# Mutating a minibinder against a viral tail protein

The target is a tail protein from a viral metagenome, possibly just one domain of it.

Target sequence: MKNIFSMDGVPGTTFTMTSTNASQALTAASLLSANGNRAIAALITCETNDVKFVFGTTPVSSGLGHVLGIGASIMINNSAGLKSFRFISSTADAHGVLQITPFFEPGR

Starting binder: SNEEYFKDVMEQFFEMLRDLLKSGLSKKKWEKSFKIFMKNHRVDGSPKALKLAEKIFKEVMANQ

Co-folded model of the target and the binder:
């Protein structure tokens, strides 16, 4: 049965972001295709140090947020999730690196 | 608009850093987080974006 991954888009350019001691959104310009279309999903992998993330609120170092461990990946499968995603260093001053590949709807 | 969205993201970021500074975050660590943010969001090569960031920073720091 093949239908649950038919929403997979065409991969865009992988970009990186480094976490800090304060909350950040994903880079908005990096979630746009060359044609100005918004990403519909993203694959995010964490490196270097753990990162905390949330949706629709503010993460806190050593507090609120899901831990994305070094070498772990998450897939965000909708534009609203990409817009509401917020991340922060899991431990103050120990900054992680996110590798982020956005996905876009196939061209017509 | 995308410009208003990014302005809101900057305000939130600077407000959190301001509050951390009040709570004892060193200025060097604050500056490191600031530089990382500017690089992540591709502001560190744009005079227009840098001007906006400086304006918002001053406004946030004035609103203690």

All structures and binding effects here are model predictions, and experiments might show otherwise.

## 1. Y5V/L17F/L25I/I36Q

Each candidate is compared with its parent, the best design so far. Binder Tyr5 lies against target Ala28 and Lys83, Leu17 against target Ala22, and Ile36 against target Thr18 and Thr20, while Leu25 grazes target Asn21. This candidate is predicted to bind much more weakly, with no reliable placement on the target. Shrinking Tyr5 and making position 36 polar may both cost packing, but the four mutations cannot be separated.

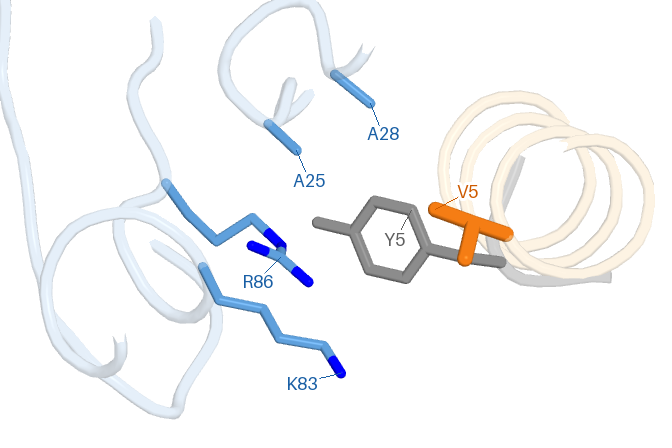
Y5V on the parent's pose near target Ala28 and Lys83, with the old side chain gray, the new orange and target residues blue. These views use one predicted model apiece and draw its polar contacts as dashes; the text follows the consensus of the predictions, so the two can differ.

## 2. Q12M/F13E/I36L/N40P

On the binder's first helix, Gln12 hydrogen-bonds to target Thr58, and Phe13 meets target Ala22 and Gln24. On the second, Ile36 covers target Thr18 and Thr20, and Asn40 hydrogen-bonds with target Thr18, Gln24 and Thr27. Predicted binding is greatly reduced, and no dependable pose emerges. Proline is a plausible culprit, since it distorts helices and lacks asparagine's hydrogen-bonding groups.

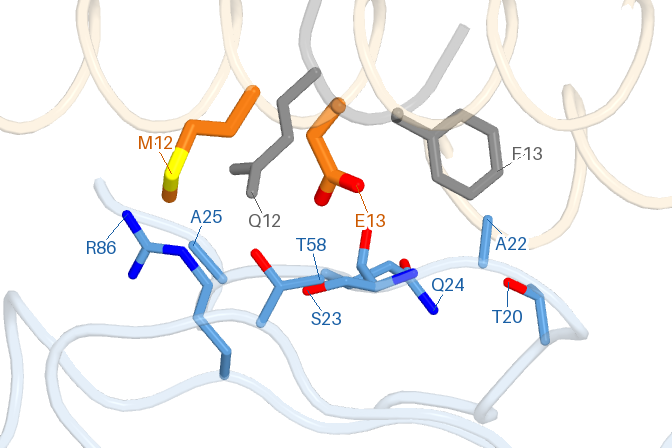
Q12M/F13E on the parent's pose near target Ala22, Gln24 and Thr58.

## 3. L20V

Binder Leu20, on the first helix, rests against target Asn21. Shortening it is predicted to be strongly deleterious. Val20 only brushes target Ala22, and the binder shifts, losing Gln12's bond to target Thr58. Valine probably cannot reach far enough, and its branched shape suits helices less well.

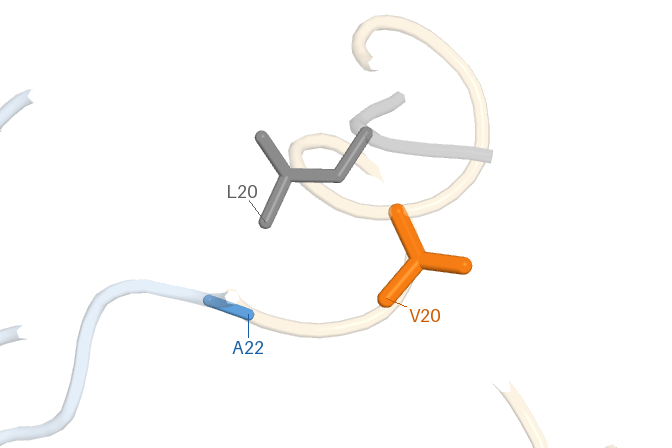
L20V beside target Ala22, with the parent overlaid on the candidate's pose.

## 4. F37Y

Binder Phe37, on the second helix, contacts target Gln24. Adding a single hydroxyl has a strongly negative predicted effect, leaving the binding mode uncertain. The ring may occupy a snug space with no room or partner for a polar group.

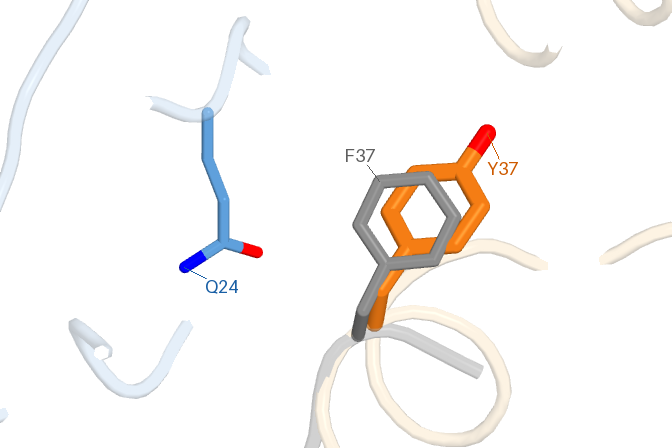
F37Y beside target Gln24.

## 5. F13N/N40Q

Binder Phe13 contacts target Ala22 and Gln24, while Asn40 sits against target Met17 and bonds with Thr18, Gln24 and Thr27. The candidate is predicted to bind far more weakly and finds no convincing pose. Glutamine keeps the amide but may overshoot its partners, though losing the ring at 13 could matter as much.

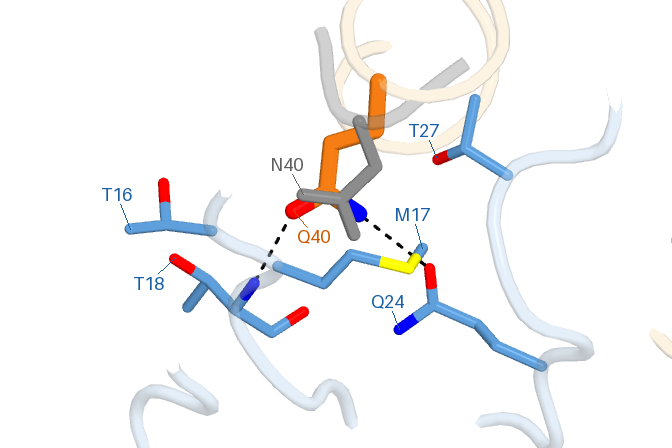
N40Q among target Met17, Thr18, Gln24 and Thr27.

## 6. L25H

Binder Leu25, in the loop between the first two helices, only skims target Asn21. With histidine, predicted binding is sharply reduced. His25 is just as peripheral, yet the binder moves, and Tyr5 trades target Ala28 and Lys83 for Ala29 and Leu32. The local contacts do not explain so large an effect.

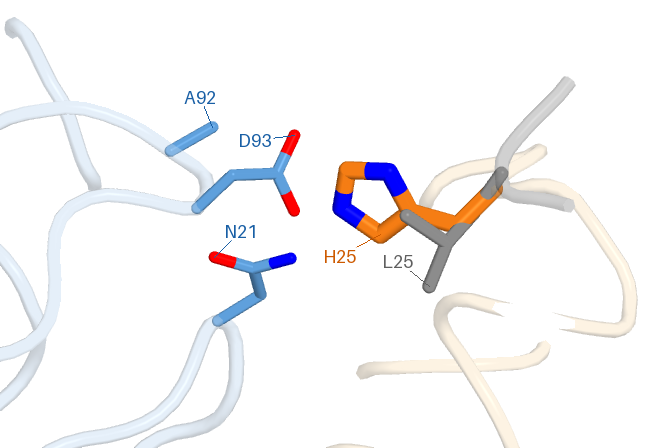
L25H near target Asn21, Ala92 and Asp93.

## 7. E54K

Binder Glu54, on the third helix, has no lasting contact with the target. Reversing its charge is predicted to be beneficial, and this candidate becomes the parent. Lys54 also stays clear of the target, so any explanation is indirect, perhaps helix stability or overall charge.

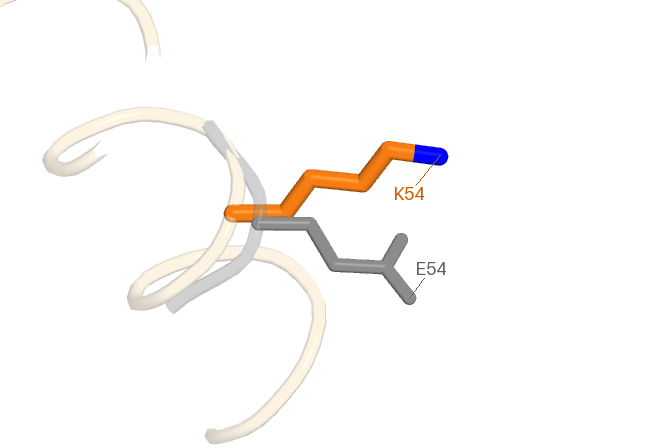
E54K, with no target residue close enough to draw.

## 8. M16F/S33D

Binder Met16 touches target Ala22, Ser23 and Thr58, and Ser33 touches target Thr20. The pair is predicted to bind more tightly, and both mutations are kept. Phe16 spreads across target Thr20, Ala22 and Gln24, while Asp33 adds hydrogen bonds to target Asn21 and His95. Binder Tyr5 releases target Lys83 and meets Ala29. A broad ring and a good hydrogen-bond acceptor both seem to suit this loop, though their shares are unknown.

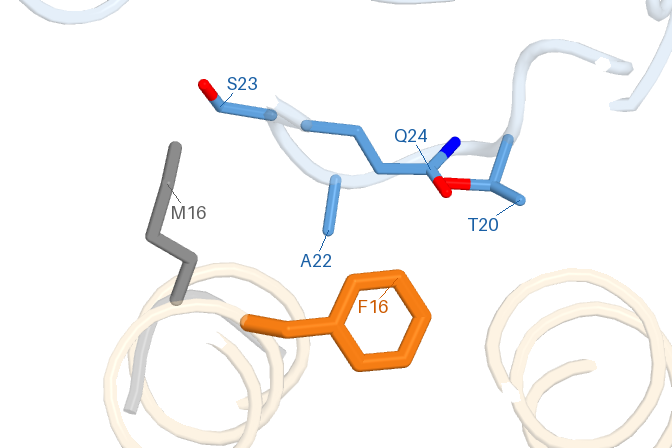
M16F near target Thr20, Ala22 and Gln24, with the parent overlaid on the candidate's pose.

## 9. F16A/K22A/S23N/L25Y

Binder Phe16 covers target Thr20, Ala22 and Gln24, and Leu25 now meets target Asn21 and Ala92. Binder Lys22 and Ser23 make no stable contact. The predicted effect is negative. Tyr25 gains a hydrogen bond to target Asn21, but Ala16 scarcely reaches the target, so the lost ring probably outweighs that gain.

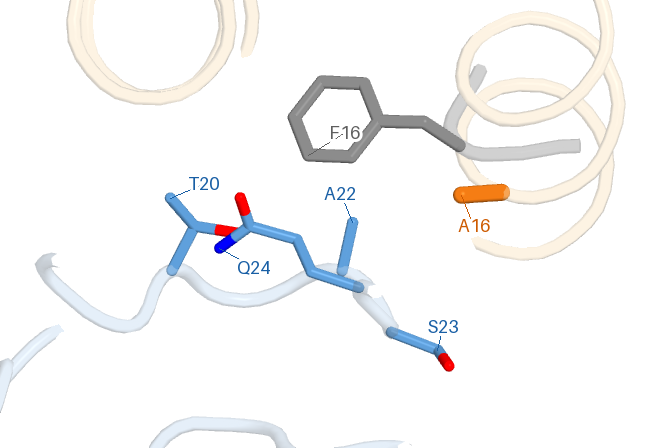
F16A near target Thr20, Ala22, Ser23 and Gln24.

## 10. F34A/R42G

Binder Phe34 is out of contact with the target, while Arg42, in the loop after the second helix, hydrogen-bonds to target Ser30. Predicted binding is essentially unchanged, and the parent stays. Neither new residue engages the target, so either the Ser30 bond matters little or something offsets its loss.

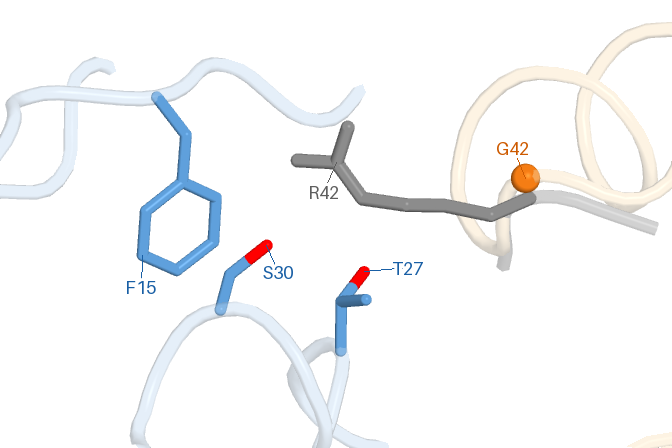
R42G near target Phe15, Thr27 and Ser30.

## 11. R42G

Now binder Arg42, the partner of target Ser30, is replaced alone. This is predicted to be deleterious. Gly42 makes no contact, and binder Leu20 leaves target Asn21. Arginine therefore seems useful, and F34A probably compensated in candidate 10, for reasons the contacts do not reveal.

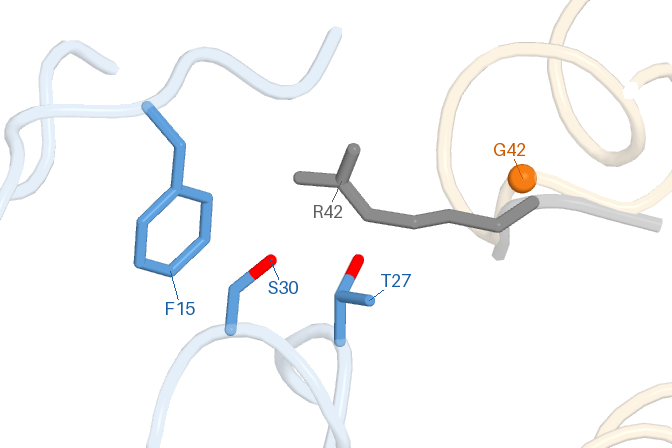
R42G by itself, near target Phe15, Thr27 and Ser30.

## 12. S23D

Binder Ser23, late in the first helix, has no persistent target partner. With aspartate, the design is predicted to bind more weakly. Asp23 grazes target Asn21 without bonding to it, and may repel binder Asp19 one turn away.

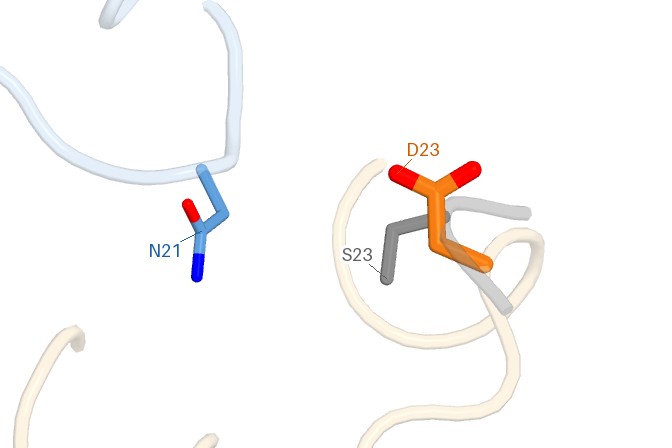
S23D beside target Asn21.

## 13. F14R/D19E/L25Y/F34A

Binder Asp19 lies against target Ala22, and Leu25 against target Asn21 and Ala92. Neither Phe14 nor Phe34 engages the target. Predicted binding is improved, and all four mutations pass to the new parent. Glu19 hydrogen-bonds to both the backbone and side chain of target Ser23, and Tyr25 bonds to target Asn21 and Asp93. Longer reach and polar tips plausibly help, although Arg14 and Ala34 could contribute indirectly.

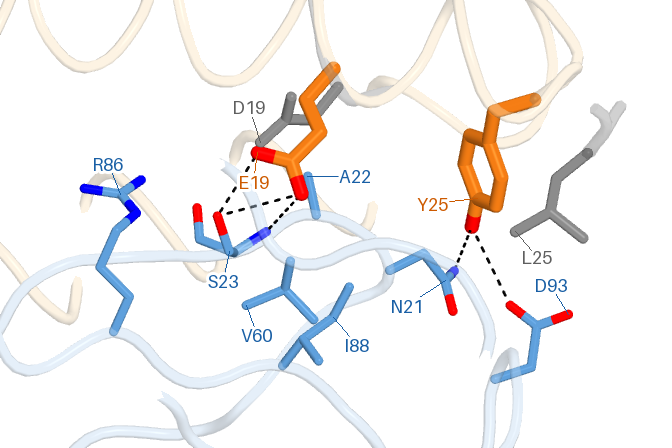
D19E/L25Y near target Asn21, Ala22, Ser23 and Asp93.

## 14. E19V/D33R

Binder Glu19 bonds to target Ser23, and Asp33 to target Asn21 and His95. Replacing both is predicted to be highly deleterious, and the binder has no well-defined position. Valine's side chain cannot hydrogen-bond, and bulky arginine donates bonds where aspartate accepted them, so both polar anchors are probably lost.

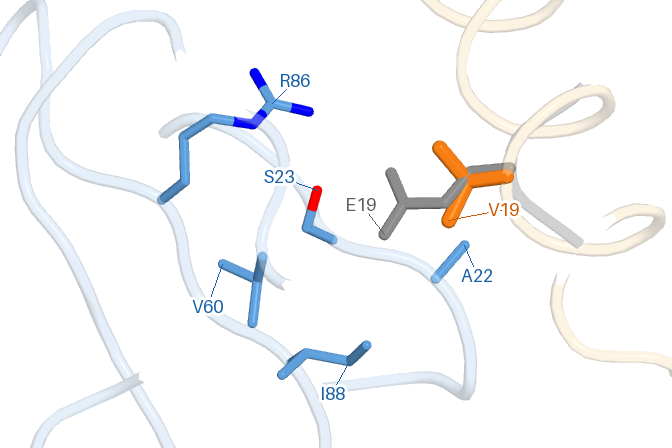
E19V on the parent's pose near target Ala22 and Ser23.

## 15. Y5L/F6I

Binder Tyr5 now touches only target Ala29, and Phe6 has no regular contact. The mutations are predicted to be neutral and are not kept. Neither Leu5 nor Ile6 holds on to the target, suggesting that this end of the helix contributes little in the current pose.

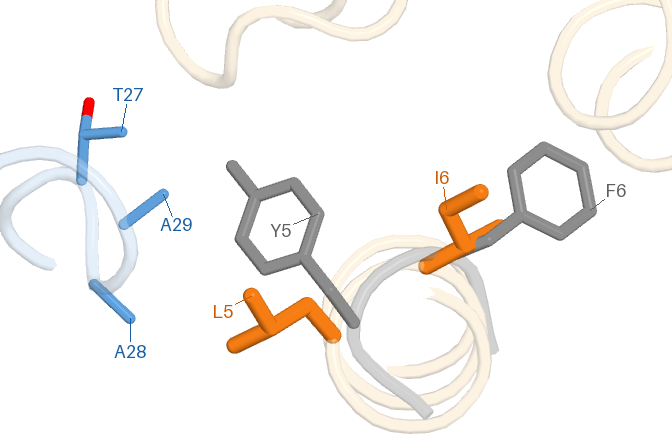
Y5L/F6I near target Thr27, Ala28 and Ala29.

## 16. I36V/F37V/N40D/R42F

Binder Ile36 meets target Thr18 and Thr20, Phe37 meets target Gln24, and Arg42 bonds to target Ser30. Binder Asn40 retains its bonds with target Thr18, Gln24 and Thr27. The predicted effect is severely negative, with no credible pose. The valines likely leave gaps, and aspartate lacks asparagine's side-chain hydrogen-bond donor, but no single cause is isolated.

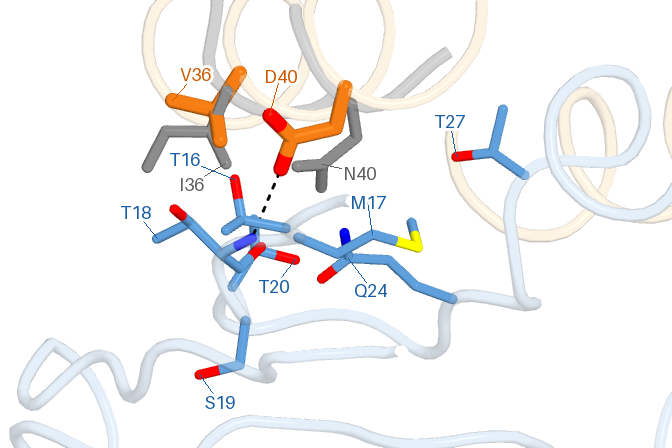
I36V/N40D near target Thr18, Thr20, Gln24 and Thr27.

## 17. Q12A/E19Q/L20F/Y25K

Binder Gln12 brushes target Ala25, and Leu20 contacts target Asn21 and Ala22. Binder Glu19 bonds to target Ser23, and Tyr25 to target Asn21 and Asp93. Predicted binding is reduced. Ala12 loses contact and Phe20 keeps leucine's partners, while Gln19 touches target Thr58 and Lys25 merely leans on target Asn21. The vanished hydrogen bonds at 19 and 25 are the likeliest cost.

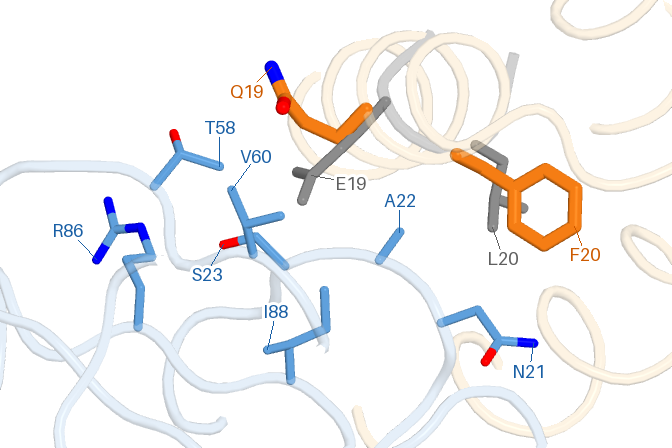
E19Q/L20F near target Asn21, Ala22, Ser23 and Thr58.

## What the predictions favor

The best design is candidate 13, which carries F14R/M16F/D19E/L25Y/S33D/F34A/E54K and is predicted to bind much more tightly than the starting binder.

Final binder: SNEEYFKDVMEQFREFLRELLKSGYSKKKWEKDAKIFMKNHRVDGSPKALKLAKKIFKEVMANQ

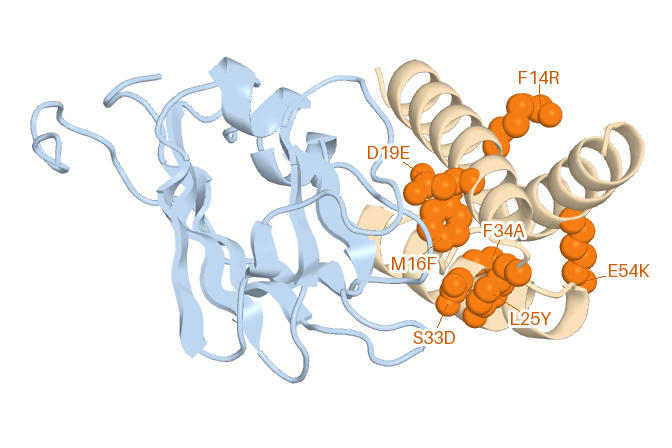
The final complex, with the target pale blue, the binder pale orange and the mutated side chains as orange spheres.

The predictions favor a binder that grips the target from Met17 to Gln24 and also reaches Asp93 and His95. Nonpolar packing comes from aromatic rings at binder positions 16 and 37, with Leu20 and Ile36 alongside.

Polar side chains need suitable reach and bonding groups. Binder Glu19 pairs with target Ser23, Tyr25 with target Asn21 and Asp93, and Asp33 with target Asn21 and His95. Binder Asn40 links target Thr18, Gln24 and Thr27, and every candidate replacing it fares far worse, though always with other mutations present. At the edges, binder Lys29 forms a salt bridge with target Asp93, and Arg42 bonds to target Ser30. Away from the interface, lysine is favored over glutamate at binder position 54.

The clearest things to avoid, each tested alone, are valine at binder position 20, aspartate at 23, histidine at 25, tyrosine at 37 and glycine at 42. Combined mutations also argue against shrinking binder Phe16 or removing the acids at 19 and 33.